Interviewer: The target is an NTPase from a Poribacteria bacterium, with this sequence: MKKSNEKIKNILITGNPGVGKTTLIHRLISKLDVPAGGFYTSEIRDENGRRHGFKIISLNGDEGIMASVDIISKNKVSKYGVDVETIDRIGVNAIEEAIENNKIIVIDEIGRMELFSKRFQDITISALNSPSLVLGTISAKDNAFTKKIKERQDTKIVTLTKQNFAEIETYLERLLLKSEPFSKKIDGSQE

The starting minibinder is: MSKKEKLLGFFETLKEDFKVHIKQYKKGEFDKIQLEDFKEFWEDDVIDFEVPEEYIKKINKYFEILKKNLTLEVLEYVAKLVEEMDEEVKKSN

Folding the sequences together gives this model.
Amino acid sequence: MKKSNEKIKNILITGNPGVGKTTLIHRLISKLDVPAGGFYTSEIRDENGRRHGFKIISLNGDEGIMASVDIISKNKVSKYGVDVETIDRIGVNAIEEAIENNKIIVIDEIGRMELFSKRFQDITISALNSPSLVLGTISAKDNAFTKKIKERQDTKIVTLTKQNFAEIETYLERLLLKSEPFSKKIDGSQE
Amino acid sequence: MSKKEKLLGFFETLKEDFKVHIKQYKKGEFDKIQLEDFKEFWEDDVIDFEVPEEYIKKINKYFEILKKNLTLEVLEYVAKLVEEMDEEVKKSN
């Protein structure tokens, strides 16, 4: 018997770059009128449009360079060295604060760079297990860690495209603003 | 940006990526895991720059060659093929 009564409290968005994942999260948070914490990431591009690295930005405004072509590190993704200390200082601390203060927890993104941090892995599981709403993004490509997250009964994975943006936004608004009791059943769309 | 400008930006990015990864390889810092990461960012760039399918197909074949035989010689050979495609684009239209 499948567990159809598990309450969804974690929503993780996946999709191609530029489809509006971060924009959707901002719009949803603004409608909930509830304090949010956690972090976003953003690409750093040069004047020619070439990707140079990635910033990590807490919702409280702290920011740092998470990864860059200029960072020398054993932790690398493609040409980018990853600064695990910055992920911990800004990202992990922002999630910890959000948990402690019963805020909505934004995690953008649960991805390969962030996963070099063991502290990030641990605090992400804590956030997903907490009573707080988690609203974030997750890499489309799986590893053992992300696969287990996607299999959680309390977690909804949503694939966002430019075509379905409005439909997904409406669906998530309804889910989050309690227009129907979803505690009896999980969305029937097969993954 | 025009379609041609996007495609030229894509090839400039890809050329620089190969230069960086060749340098990494010479330092012993580029293996098959890093090649997979490189391919993933390339797939994102394809979307960002709206790359036509004909180039996607050619470059996918280059990544398959690299997966099969990751050596400096093959990296440099593929980098040169990318430079040739860039020159073809510069001369078109």

Designer: All the structures and binding outcomes here come from computation, not from measurement.

Interviewer: What happens on changing aspartate 48 to serine, in the binder's second helix?

Designer: Predicted binding is essentially unchanged, so the parent sequence, meaning the best design so far, stays. Asp48 forms salt bridges with target Arg45 and Arg51 but lies near the like-charged target Glu43. Serine only grazes Arg45, so lost attraction and relieved repulsion may cancel.

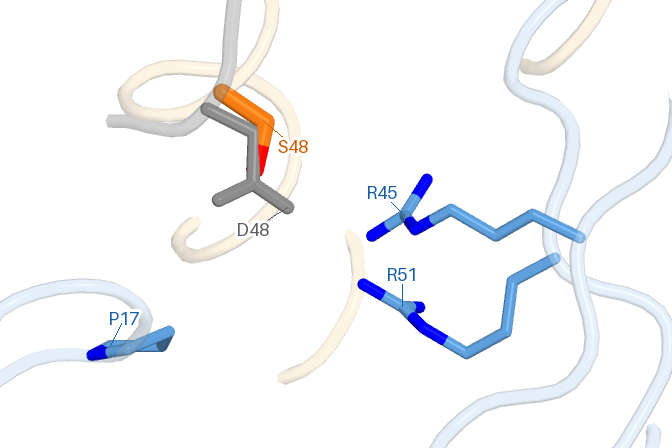
Aspartate 48 to serine, with the old side chain gray, the new one orange, and target Pro17, Arg45 and Arg51 blue. Only one of the repeated predictions is pictured each time, with dashes for its possible hydrogen bonds; some don't hold up in repeat predictions, and the text doesn't count them.

Interviewer: And aspartate 17 to glutamate, in the first helix?

Designer: The predicted effect is negative, and Asp17 stays. Both acids pair with target Lys79, and glutamate also rests against it. The contacts don't explain the drop, though the longer side chain may cost more to hold in place.

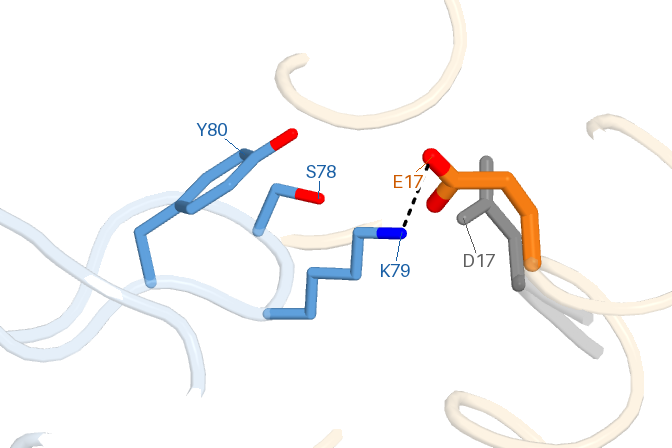
Aspartate 17 to glutamate, beside target Ser78, Lys79 and Tyr80.

Interviewer: How does aspartate 45 to histidine fare, in the second helix?

Designer: Predicted binding is greatly reduced, and the mutant is dropped. Asp45 makes a salt bridge with target Arg51, which the bulkier, mostly neutral histidine probably cannot replace. The mutant has no reliable placement on the target, so its contacts are unknown.

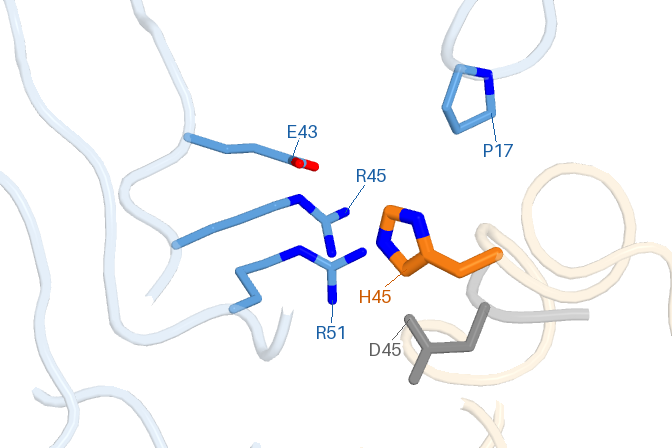
Aspartate 45 to histidine, laid onto the parent's pose near target Glu43, Arg45 and Arg51.

Interviewer: What about phenylalanine 41 to methionine, on the same helix?

Designer: It is about level by the score, so Phe41 remains. The ring lies against target Phe54, Val77, Ser78 and Tyr80, while methionine keeps only Phe54 and Tyr80. A flexible hydrophobic chain reaching those aromatics appears sufficient.

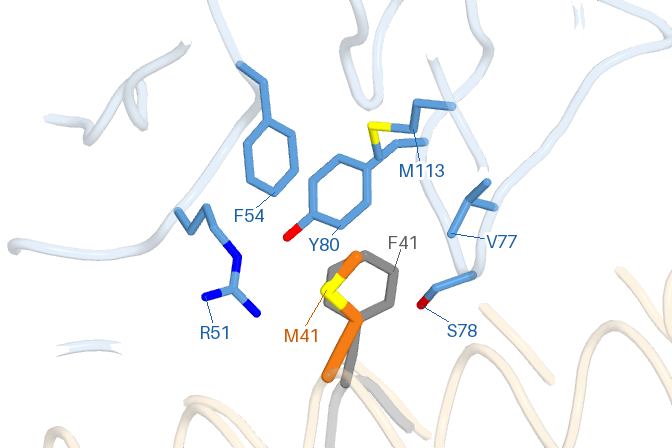
Phenylalanine 41 to methionine, among target Phe54, Val77, Ser78 and Tyr80.

Interviewer: Suppose a mutant combines aspartate 17 to glutamine with phenylalanine 41 to leucine.

Designer: It is far inferior by the score, and neither substitution is kept. In the parent, Asp17 pairs with target Lys79, and Phe41 covers the patch around target Phe54 and Tyr80. The mutant gives up a charge and a ring together, and its position is uncertain, so neither loss can be singled out.

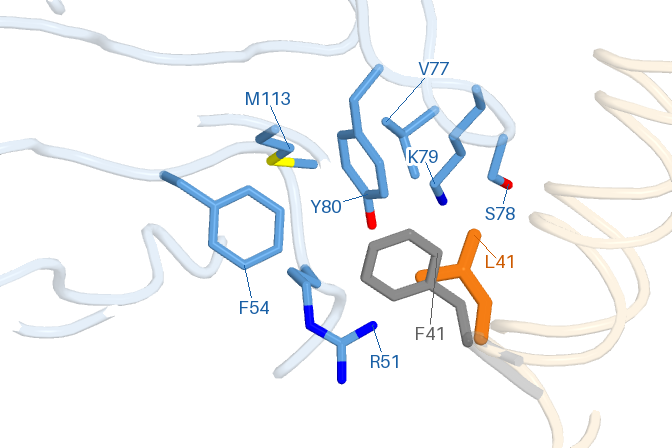
Phenylalanine 41 to leucine in the double mutant, overlaid on the parent's pose near target Phe54, Lys79 and Tyr80.

Interviewer: What of glutamate 12 to glutamine in the first helix, with isoleucine 47 to asparagine in the second?

Designer: The predicted effect is neutral, and the parent sequence stands. Glu12 has a salt bridge to target Arg50, and Ile47 leans on target Asn16. Neither replacement holds a lasting contact, which suggests those interactions are dispensable.

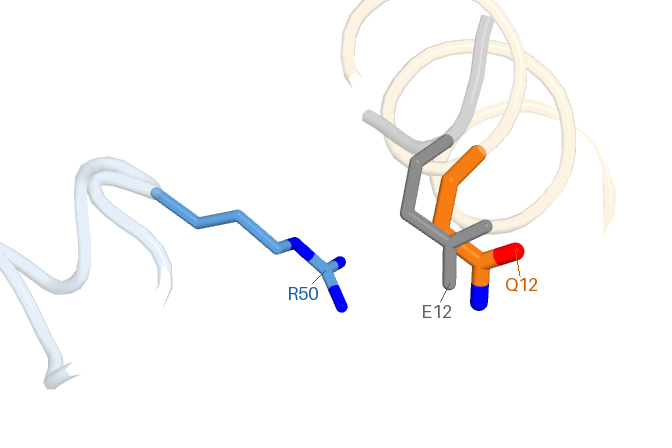
Glutamate 12 to glutamine, near target Arg50.

Interviewer: And isoleucine 47 to tyrosine?

Designer: Predicted binding is about the same, so Ile47 stays. In place of the contact with target Asn16, tyrosine lies against target Gly18 and Lys162, hydrogen bonding to the glycine's backbone and to the lysine. Those bonds may merely replace ones made with water.

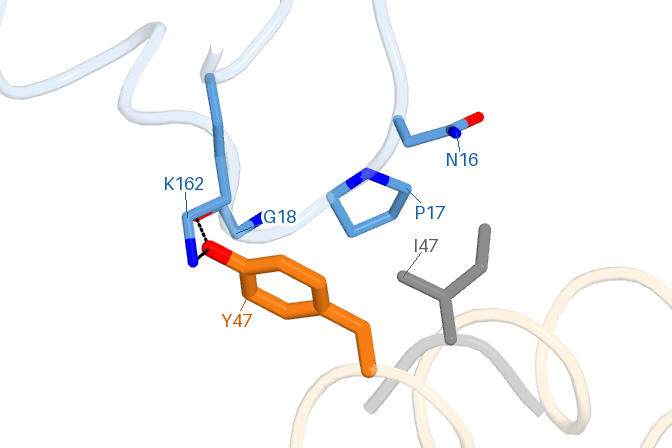
Isoleucine 47 to tyrosine, with target Asn16, Gly18 and Lys162.

Interviewer: How about isoleucine 47 to glutamate?

Designer: Again the predicted effect is negligible, and the parent is retained. Glutamate trades packing on target Asn16 for packing and a salt bridge with target Lys162. Very different side chains fare alike here, so the position seems to contribute little.

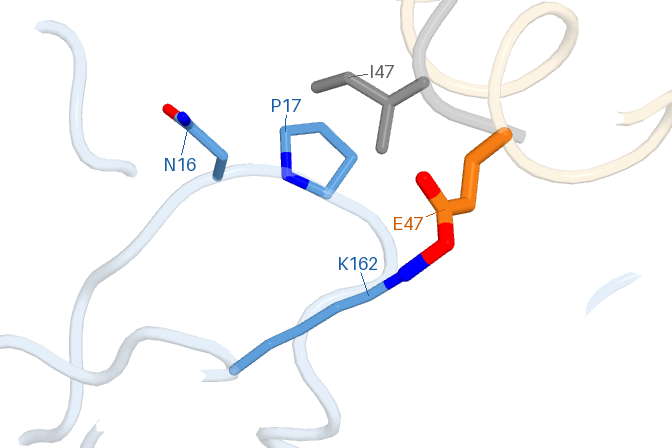
Isoleucine 47 to glutamate, with target Asn16, Pro17 and Lys162.

Interviewer: What does glutamate 16 to glutamine do, in the first helix?

Designer: It leaves predicted binding much as it is, and is not adopted. Glu16 only brushes target Arg50, and glutamine finds no consistent partner, so there is probably little to lose. Elsewhere, binder Val20 comes to rest on target Lys79.

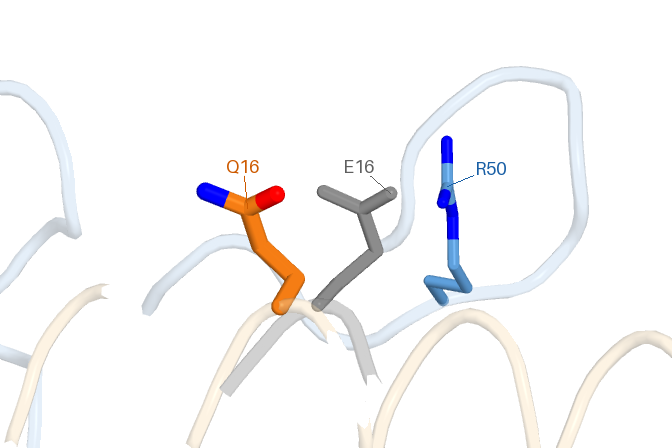
Glutamate 16 to glutamine, near target Arg50.

Interviewer: And aspartate 45 to asparagine?

Designer: Predicted binding is reduced, so Asp45 stays. Asparagine has nearly the same shape but lacks the charge for the salt bridge to target Arg51, and the mutant cannot be placed with confidence. Together with the histidine result, this suggests that the negative charge itself matters.

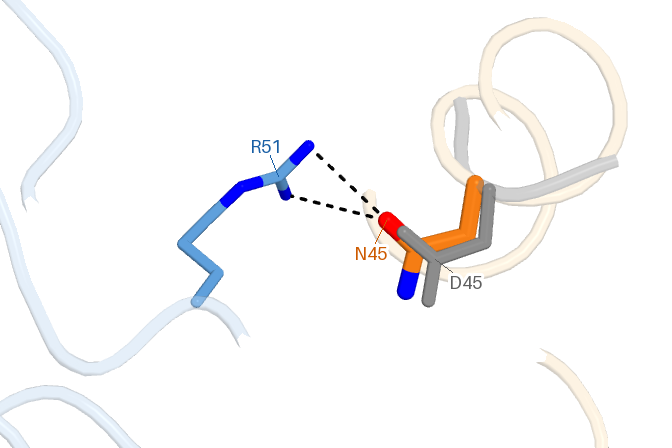
Aspartate 45 to asparagine, beside target Arg51.

Interviewer: What comes of histidine 21 to glutamate, in the first helix?

Designer: The modelled interface deteriorates, and His21 is kept. Histidine hydrogen bonds to target Ser78 and sits against both that serine and target Lys79. Glutamate might seem a natural partner for lysine, but it perhaps cannot reproduce the ring's fit. The mutant's pose is too uncertain to tell.

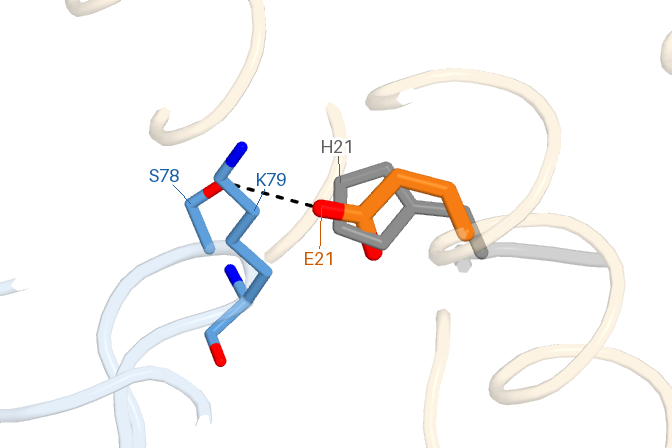
Histidine 21 to glutamate, beside target Ser78 and Lys79.

Interviewer: How does aspartate 48 to tyrosine fare?

Designer: Predicted binding is improved, and this mutant becomes the parent sequence. The aspartate's salt bridges go, as does its repulsion with target Glu43, and the ring lies against target Arg45. Binder Asp45 gains a salt bridge to that arginine, while binder Phe49 meets target Gly49. Since serine removes the charge without benefit, the gain plausibly depends on the ring, whose flat face suits arginine.

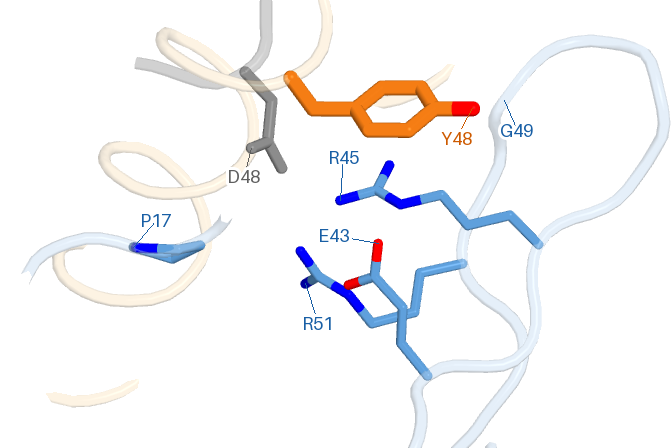
Aspartate 48 to tyrosine, with target Glu43, Arg45, Gly49 and Arg51.

Interviewer: And aspartate 44 to lysine, a helical turn away?

Designer: The predicted effect is positive, so Lys44 is carried forward. Both side chains touch target Pro17. Elsewhere, binder Glu36 gains a backbone hydrogen bond with target Lys141, while binder Glu40 stops packing against that lysine. These contacts offer no clear explanation, though lysine might ease the crowding of negative charges along this helix.

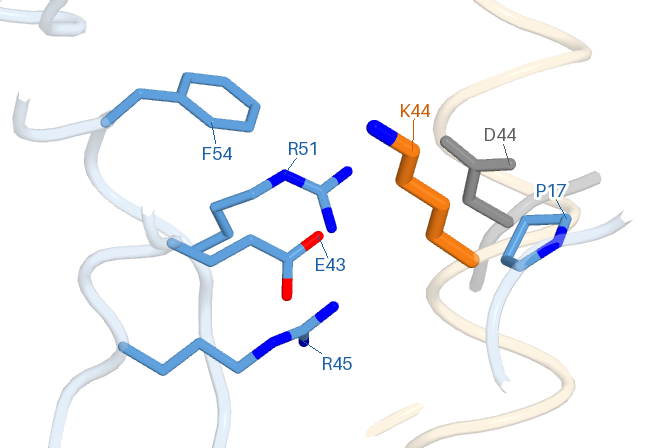
Aspartate 44 to lysine, with target Pro17, Glu43, Arg45 and Arg51.

Interviewer: What about phenylalanine 41 to leucine, alone on this parent?

Designer: It is superior by the score, and Leu41 joins the parent sequence. Leucine keeps the backbone hydrogen bond with target Arg51 and the packing against Arg51 and Tyr80, but gives up target Phe54, Val77, Ser78 and Met113. Binder Ile47 now reaches target Pro17, and the bond from binder Glu36 disappears. A smaller hydrophobic residue may let the helix settle differently. The earlier double mutant's loss could therefore reflect Gln17, although the surrounding sequence also differs.

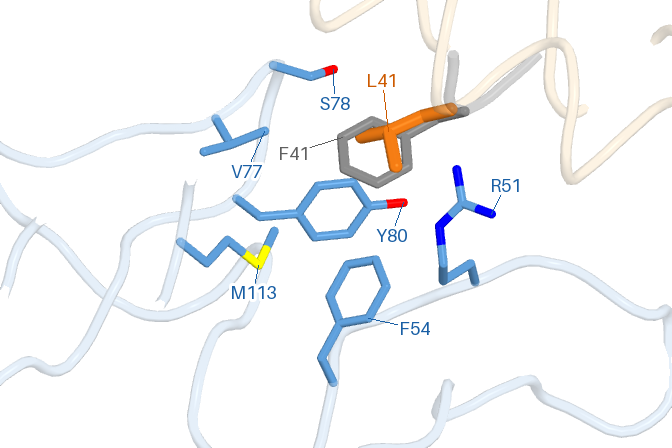
Phenylalanine 41 to leucine, among target Arg51, Phe54, Val77, Tyr80 and Met113.

Interviewer: Take valine 20 to alanine in the first helix, with glutamate 43 to isoleucine in the second.

Designer: Predicted binding is effectively unchanged, and neither is kept. Alanine touches target Lys79 just as valine does, and isoleucine rests on target Pro17, which the binder's glutamate only skims. Both positions seem tolerant, unless their effects offset each other.

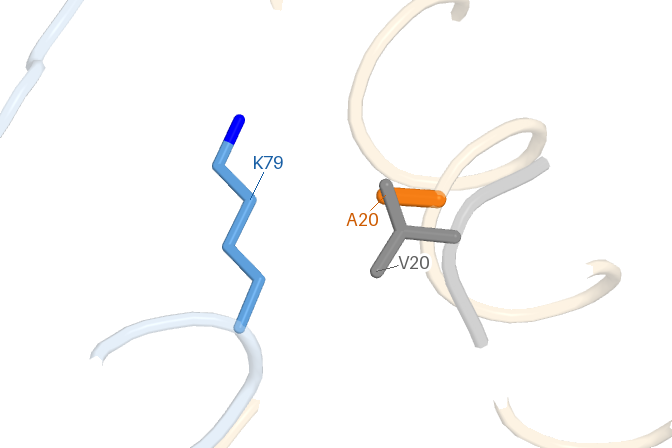
Valine 20 to alanine, beside target Lys79.

Interviewer: And tyrosine 48 to phenylalanine?

Designer: The two are comparable by the score, so Tyr48 remains. Either ring contacts target Arg45 and Gly49, and in the mutant binder Glu16 gains packing and a salt bridge with target Arg50. The hydroxyl appears unnecessary, consistent with the ring doing the work.

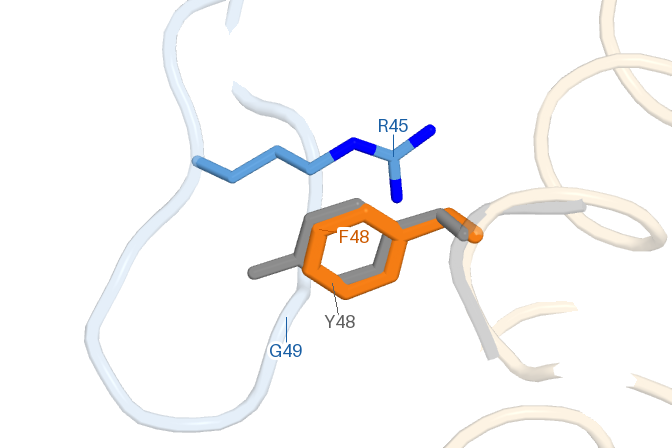
Tyrosine 48 to phenylalanine, with target Arg45 and Gly49.

Interviewer: What happens with glycine 9 to asparagine plus threonine 13 to glutamate, both in the first helix?

Designer: The modelled interface improves, and both enter the parent sequence. Gly9 and Thr13 scarcely reach the target's loop residues Asn48 and Arg50, respectively. Asn9 now nestles against target Asn48 and hydrogen bonds to its backbone, while Glu13 lies along target Arg50 and forms salt bridges with it and target Lys79. Longer polar side chains seem to close a gap, but either substitution could supply the gain.

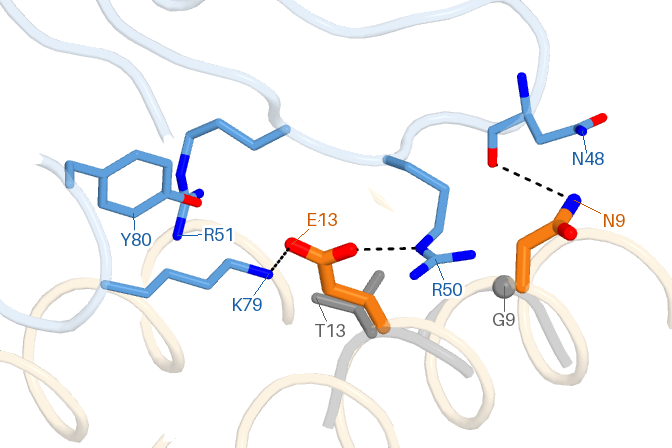
Glycine 9 to asparagine and threonine 13 to glutamate, with target Asn48, Arg50 and Lys79.

Interviewer: How about leucine 41 to tyrosine?

Designer: Predicted binding is reduced, so Leu41 stays. In this parent, leucine touches target Arg51, Phe54 and Tyr80. Tyrosine keeps those contacts and the backbone hydrogen bond with Arg51, and adds target Val77 and Ser78, while binder Glu29 pairs with target Lys76. The added contacts don't account for a loss. As with phenylalanine, the bulky ring may seat the helix less comfortably.

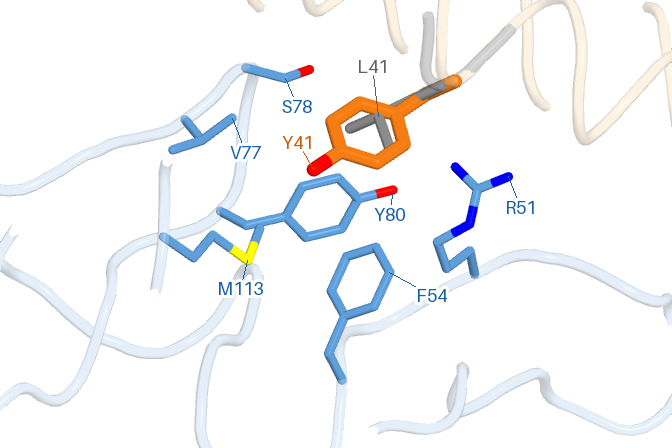
Leucine 41 to tyrosine, among target Arg51, Phe54, Val77, Ser78 and Tyr80.

Interviewer: Which design comes out best overall?

Designer: It carries glycine 9 to asparagine, threonine 13 to glutamate, phenylalanine 41 to leucine, aspartate 44 to lysine and aspartate 48 to tyrosine. Predicted binding is greatly improved over the start, and the interface is modelled with confidence. Its sequence is: MSKKEKLLNFFEELKEDFKVHIKQYKKGEFDKIQLEDFKELWEKDVIYFEVPEEYIKKINKYFEILKKNLTLEVLEYVAKLVEEMDEEVKKSN

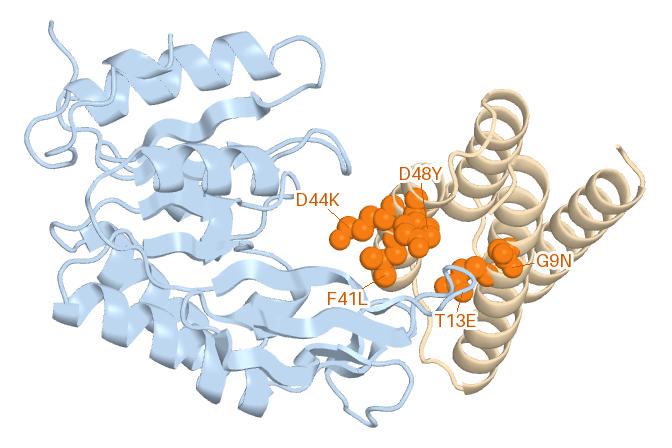
The whole final complex, with the target pale blue, the binder pale orange and the side chains that differ from the start as orange spheres.

Interviewer: So what does this target want from a binder?

Designer: The predictions favor well-placed acids facing its basic surface. Binder Asp45 pairs with target Arg45 and Arg51, Asp17 with target Lys79, and Glu13 with target Arg50 and Lys79, though Glu13's benefit is seen only alongside Asn9. They also favor histidine at binder position 21 against target Ser78, an aromatic ring at 48 against target Arg45, a compact hydrophobic leucine at 41 by target Phe54 and Tyr80, and lysine over aspartate at 44. Binder Asp37 and Glu40 pair with target Arg112 and Lys141, and binder Gln24 and Gln34 bond to the target's backbone, but no mutant tests their importance.

On the binder, the predictions argue against removing the charge at 45, lengthening the acid at 17, or placing glutamate at 21 or tyrosine at 41. Extra contacts from position 47 bring no predicted gain.